Biochemist: How does a minibinder grip a site where hydrophobic strands lie among arginines and lysines? The target is a DUF4258 domain-containing protein from Burkholderiaceae.

Target: MTTNRDWEALIHKIAQGGGRVEFTDHAWKQMDARDISSSMAMDTLRNGRIIRPPQVNDATGETKCRMEHYCAGEEVRVVVAVTGTGANTAVVITAFTTSE

Starting binder: MSEKILEKYKELLELVKEKFEELKSSLSEEKIERFKKIFESLEKAAEEGKRELIENSWFDLIDMVDLLGDEDYEEIMDLAIEVEELIDEEEKQ

Backbone model:
């Protein structure tokens, strides 16, 4: 069974240089609209935590993870997708902040 | 869970329903069915009134990106973020 910690470690590895991080056009638009820099998003992927259980889509093989990290006075949350536990690419789908 | 969280979440659901009705005639039969499944999940979370179900509905909301234009999606996500902020406030107390 793949735990939150397992998915977290995979995403950390990919974002820290063990793979490739891509951003969808939608993710760029949301980040621009919410004043989230790529640096903030990458910091969240490198150092963030997965608190909520990921969503595994057996039909597509995609797993969506929600990474959370406190950065620059805000809680940054990034939704990122990977294809299985052996993934080398993480795709950022969206990002947002909350005032915490 | 505070009444404020549930009230804001219900506002979100009403907005989602409004957007669906506006777009329904332009959506394929497959996309209409996907939307209905997503909306049923959101309604169930509101009906049960459980915070963890509302928090987990974020994945369902994100799945709507293929069904909505960027402007409509952004409007929905703004309300979803308001719900998140209310949940965060409750956790600090």
């Amino acid at each position: 069974m793949t735990t939150n910690r397992d998915w977290e470690a995979l995403i950390h590895k990919i974002a820290q240089g063990g793979g490739r991080v891509e951003f969808t056009d939608h993710a760029w638009k949301q980040m621009d609209a919410r004043d989230i820099s790529s640096s903030m998003a990458m910091d969240t992927l490198r150092n963030g935590r997965i608190i909520r259980p990921p969503q595994v889509n057996d039909a597509t093989g995609e797993t969506k993870c929600r990474m959370e990290h406190y950065c620059a006075g805000e809680e940054v949350r990034v939704v990122v997708a990977v294809t299985g536990t052996g993934a080398n690419t993480a795709v950022v789908i969206t990002a947002f902040t909350t005032s915490e | 869970m505070s009444e404020k969280i549930l009230e804001k979440y219900k506002e979100l659901l009403e907005l989602v329903k409004e957007k669906f009705e506006e777009l329904k005639s332009s959506l394929s039969e497959e996309k209409i069915e996907r939307f209905k499944k997503i909306f049923e999940s959101l309604e169930k979370a509101a009906e049960e009134g459980k915070r963890e179900l509302i928090e987990n509905s974020w994945f369902d909301l994100i799945d709507m990106v293929d069904l909505l234009g960027d402007e409509d999606y952004e409007e929905i996500m703004d309300l979803a973020i308001e719900v998140e902020e209310l949940i965060d406030e409750e956790e600090k107390q």

Structural biologist: It has to cover nonpolar surface while accommodating the surrounding charges, here using helices 3 and 4. All the structures and binding effects we discuss are inferred by computation, not observed. Each round edits the template, the best binder so far.

Biochemist: What does F59N do in helix 3?

Structural biologist: The prediction is about level, so the template stays. The ring lies against target Q55, K64, C65 and R66; asparagine keeps the K64 contact and hydrogen-bonds to Q55, perhaps offsetting the lost packing.

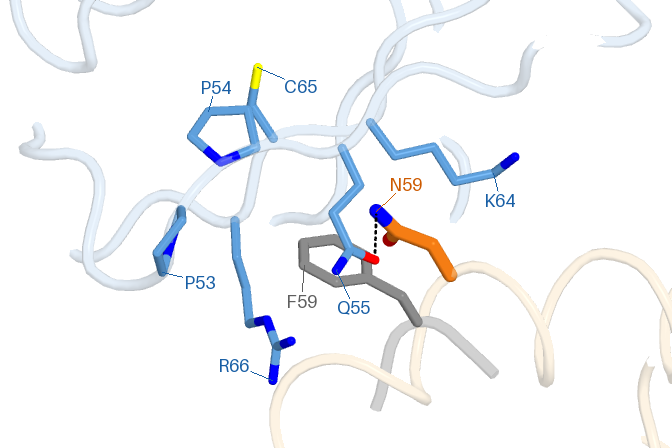
F59N beside target Q55, K64, C65 and R66, with the old side chain gray, the new orange and target residues blue. The close-ups each come from a single predicted structure, whose polar contacts are dashed; the description keeps to bonds found in a majority of the models.

Biochemist: And E84M, in helix 4?

Structural biologist: A large predicted loss. Glutamate forms salt bridges with target R66 and R77 and touches F96. Methionine cannot pair with those charges, and the binder has no reliable placement.

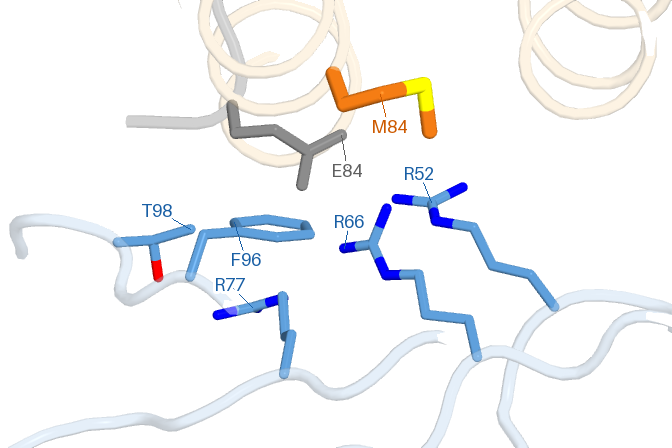
E84M near target R66, R77 and F96.

Biochemist: What about F59M with E84I?

Structural biologist: It comes out behind in the prediction. Binder M59 keeps the ring's partners, while I84 touches target F96 but gives up both salt bridges, the likelier cost.

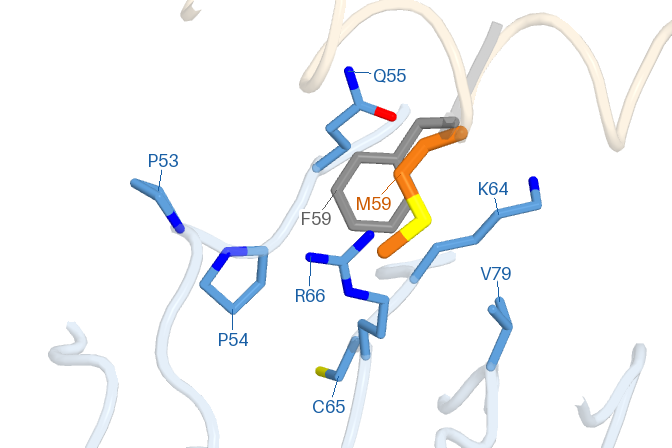
F59M beside target Q55, K64, C65 and R66.

Biochemist: How does E84Y fare?

Structural biologist: Far behind in the prediction. A neutral ring replaces the charge that pairs with the target arginines, and no dependable binding arrangement emerges.

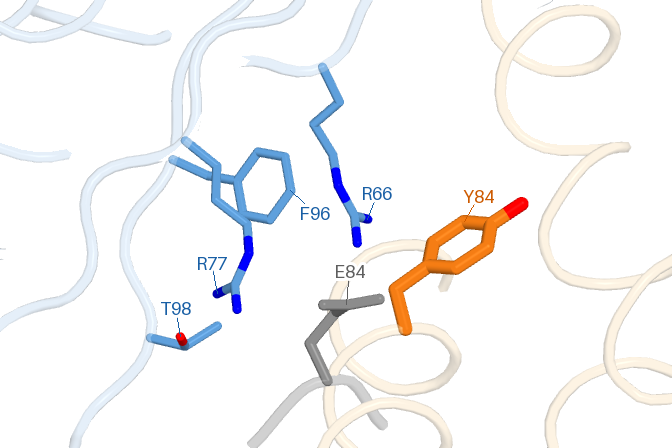
E84Y near target R66, R77 and F96.

Biochemist: And N56Q with E74S?

Structural biologist: A predicted gain, and both enter the template. The old residues only graze the target. Now binder Q56, in helix 3, hydrogen-bonds to the target P53 backbone, and binder S74, in helix 4, to target Q30. Either could be responsible.

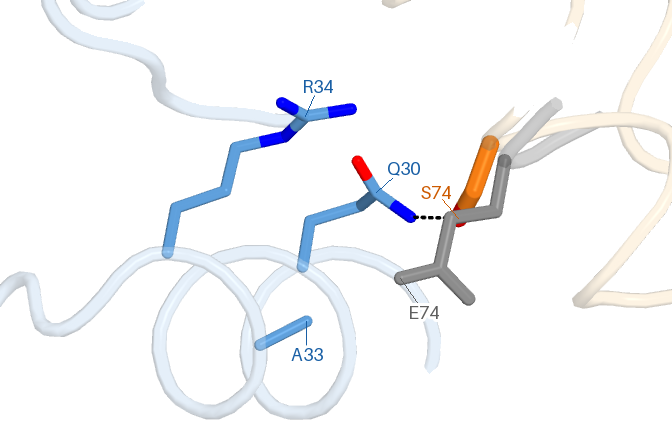
E74S beside target Q30, A33 and R34.

Biochemist: What happens with E55F, D78L and D88N?

Structural biologist: The predicted loss is large. Salt bridges vanish from both helices: binder E55 to target R52, binder D78 to target R34, and binder D88 to target R52 and R77. Removing so much complementary charge probably hurts.

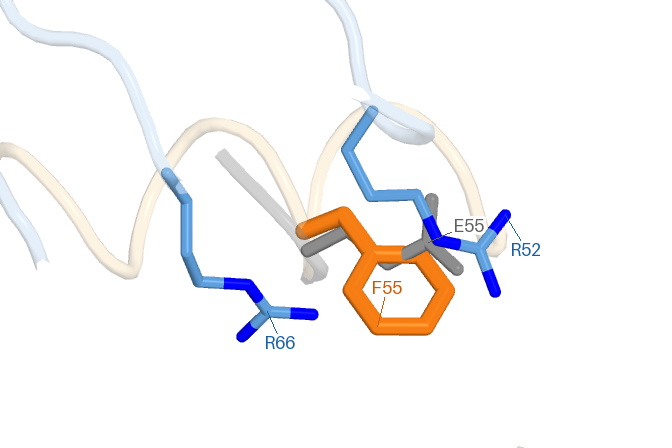
E55F near target R52 and R66.

Biochemist: And S25G, W58F and G69S?

Structural biologist: They come out ahead in the prediction and are carried forward. Binder F58 covers target R66 and F96 as tryptophan does, while binder positions 25, in helix 1, and 69, in a loop, make no lasting contact. Binder I87 gains packing against target R52, but no single edit can take credit.

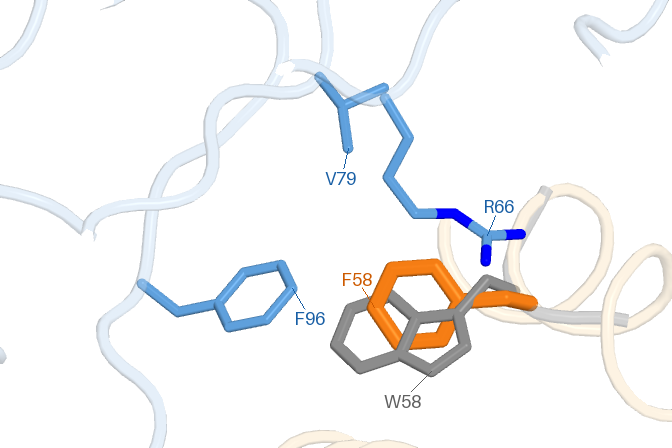
W58F beside target R66, V79 and F96.

Biochemist: What about I62L, in helix 3?

Structural biologist: This round brings a predicted gain and a new template. Leucine retains isoleucine's contacts with target V79 and T94 and also reaches I93. Branching farther from the backbone seems to fit this strand surface better.

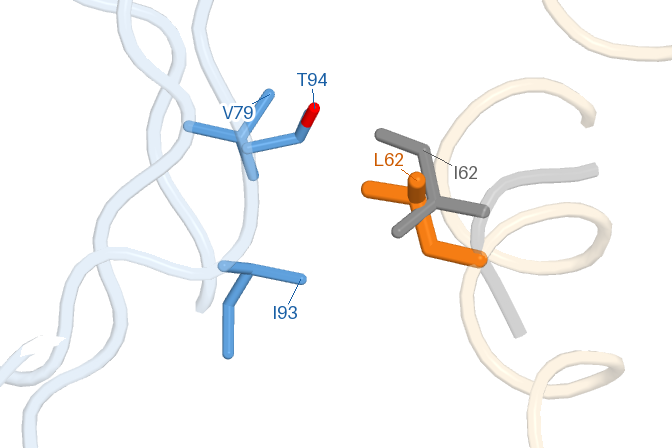
I62L beside target V79, I93 and T94.

Biochemist: How about D66K, L67F and E84F?

Structural biologist: They fall far behind in the prediction. Binder E84 by now pairs with target R52, R66 and R77, whereas phenylalanine merely brushes R66. Binder positions 66 and 67 have little or no target contact before or after.

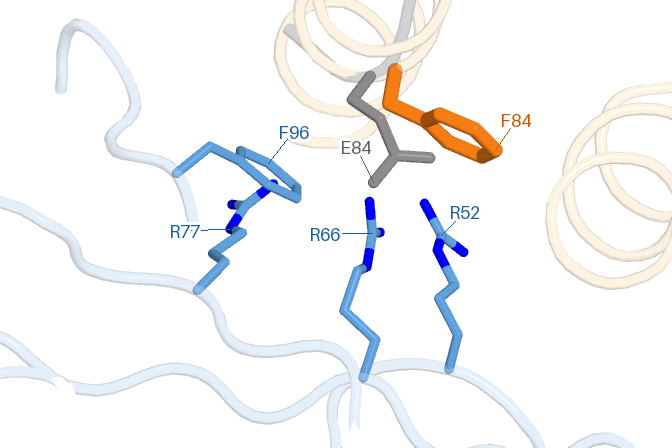
E84F near target R52, R66 and R77.

Biochemist: And E3K with E84F?

Structural biologist: A large predicted loss. Binder position 3, in helix 1, stays off the interface. The E84 salt bridges disappear, and binder F58 and F59 both lose contact with target R66.

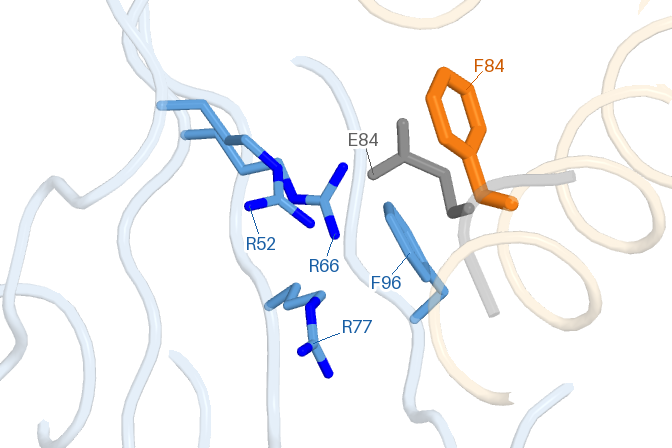
E84F among target R52, R66, R77 and F96.

Biochemist: What of D66K with E84F?

Structural biologist: The prediction puts it far behind. Binder K66 skims target H26, and binder F84 rests against target R66, but packing apparently cannot replace the salt bridges. E84F, shared by these three rounds, is the main suspect.

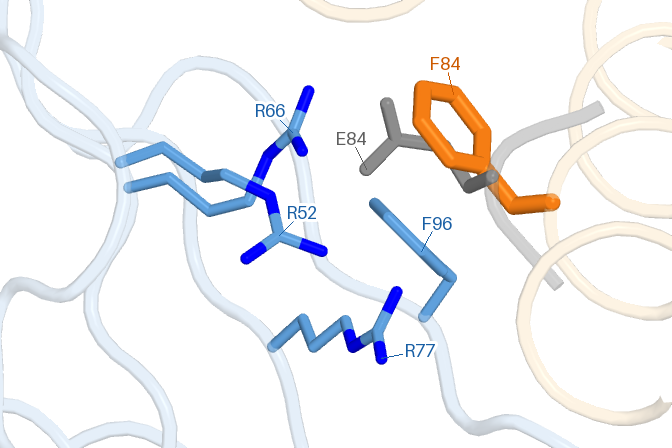
E84F with target R52, R66, R77 and F96.

Biochemist: And K36N, in helix 2?

Structural biologist: Essentially no predicted change, so the template stands. Neither side chain has a steady partner on the target.

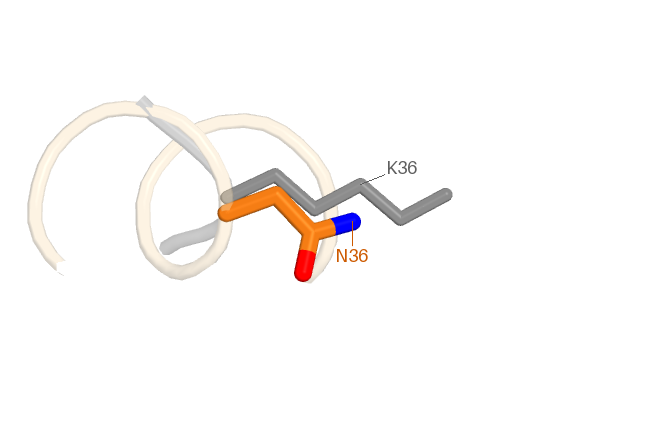
K36N, with no target residue close enough to draw.

Biochemist: What do F58L, S74N and E91S do?

Structural biologist: They give a predicted loss. Binder L58 abandons the ring's packing against target R66, V79 and F96, and binder S91 loses the salt bridge to target R52. A hydrogen bond from binder N74 to target Q30 apparently cannot compensate.

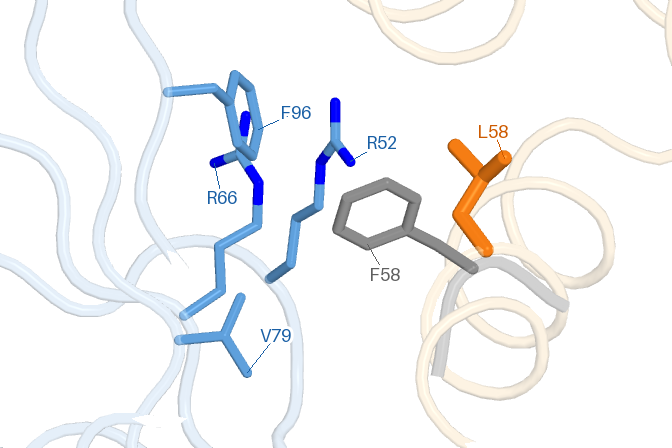
F58L near target R52, R66, V79 and F96.

Biochemist: And K31Q with M64A?

Structural biologist: The pair comes out ahead in the prediction and joins the template. These positions, in helices 2 and 3, have no steady target contact before or after, so direct contacts don't explain it. New hydrogen bonds to target H26 and R34 may reflect a shift in seating.

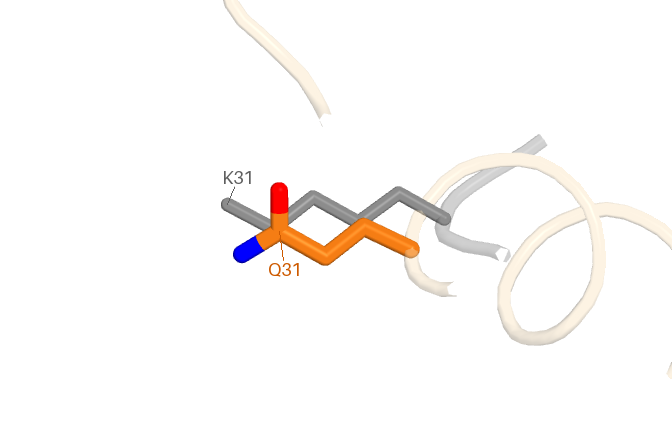
K31Q, with no target residue near enough to show.

Biochemist: How do E84A and E85F fare?

Structural biologist: A large predicted loss. Packing against target F96 and T98 survives, but alanine forfeits the arginine salt bridges, and phenylalanine the hydrogen bonds to target S99.

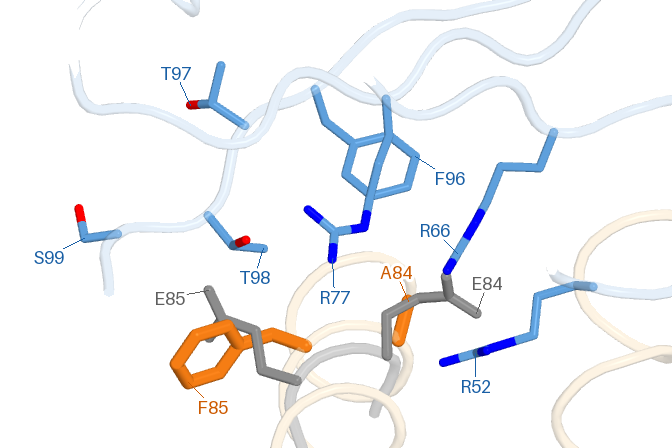
E84A and E85F near target R52, R66, R77, F96, T98 and S99.

Biochemist: What about E55Q, D60E and E91I?

Structural biologist: They come out behind in the prediction. Binder Q55 trades a backbone hydrogen bond with target R66 for one with R52. The longer binder E60 loses aspartate's hydrogen bond to target Q55, and binder I91 loses the salt bridge to target R52. Their shares cannot be separated.

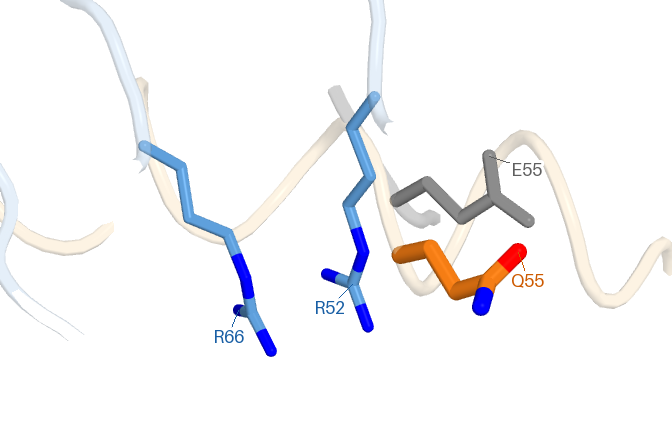
E55Q beside target R52 and R66.

Biochemist: And E84A with D88E?

Structural biologist: The predicted loss is large, with no trustworthy placement. Both original acids pair with target R52 and R77, and a longer acid at binder position 88 apparently cannot stand in for binder E84.

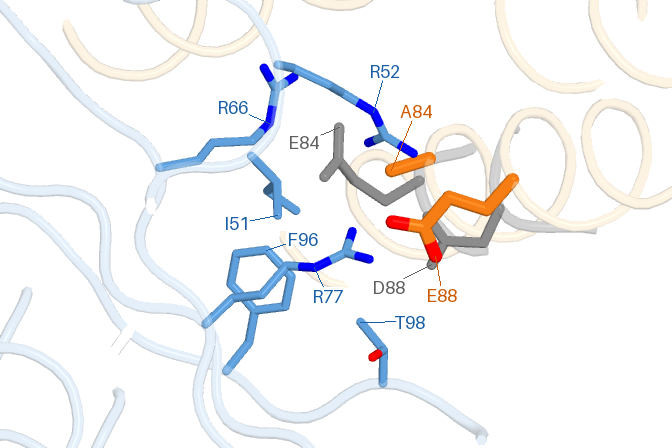
E84A and D88E laid onto the template's pose, near target R52, R66 and R77.

Biochemist: Which design is best overall?

Structural biologist: The one carrying S25G, K31Q, N56Q, W58F, I62L, M64A, G69S and E74S. It comes out far ahead of the start in the prediction, with a confidently modelled interface.

Final binder: MSEKILEKYKELLELVKEKFEELKGSLSEEQIERFKKIFESLEKAAEEGKRELIEQSFFDLLDAVDLLSDEDYSEIMDLAIEVEELIDEEEKQ

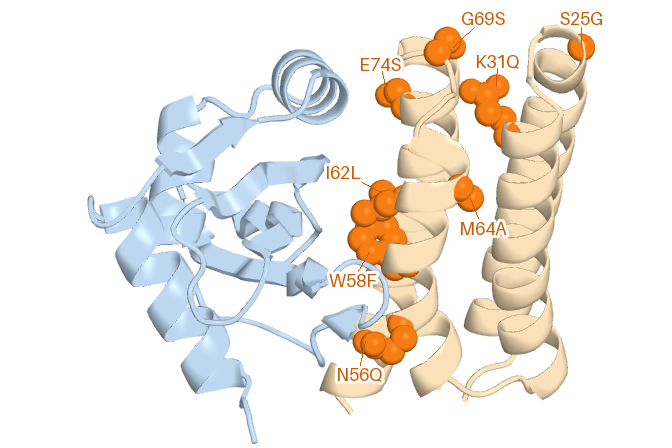
The final complex, target pale blue and binder pale orange, with side chains that differ from the start as orange spheres.

Biochemist: So what does this target want from a binder?

Structural biologist: The predictions favor acids along helix 4, above all binder E84 facing target R52, R66 and R77. Binder D78, D88 and E91 add salt bridges, though the evidence for them comes from combined edits.

On helix 3, they favor hydrophobic cover for the strands: an aromatic ring at binder position 58 against target R66, V79 and F96, and leucine at binder position 62 against target V79 and T94. Binder F59 packs broadly but tolerates asparagine, and the neutral polar binder residues Q56 and S74 are favored as a pair.

They disfavor exchanging the acids that face arginines for neutral side chains. Every variant lacking binder E84 is a predicted loss, whether its replacement is small, aliphatic or aromatic.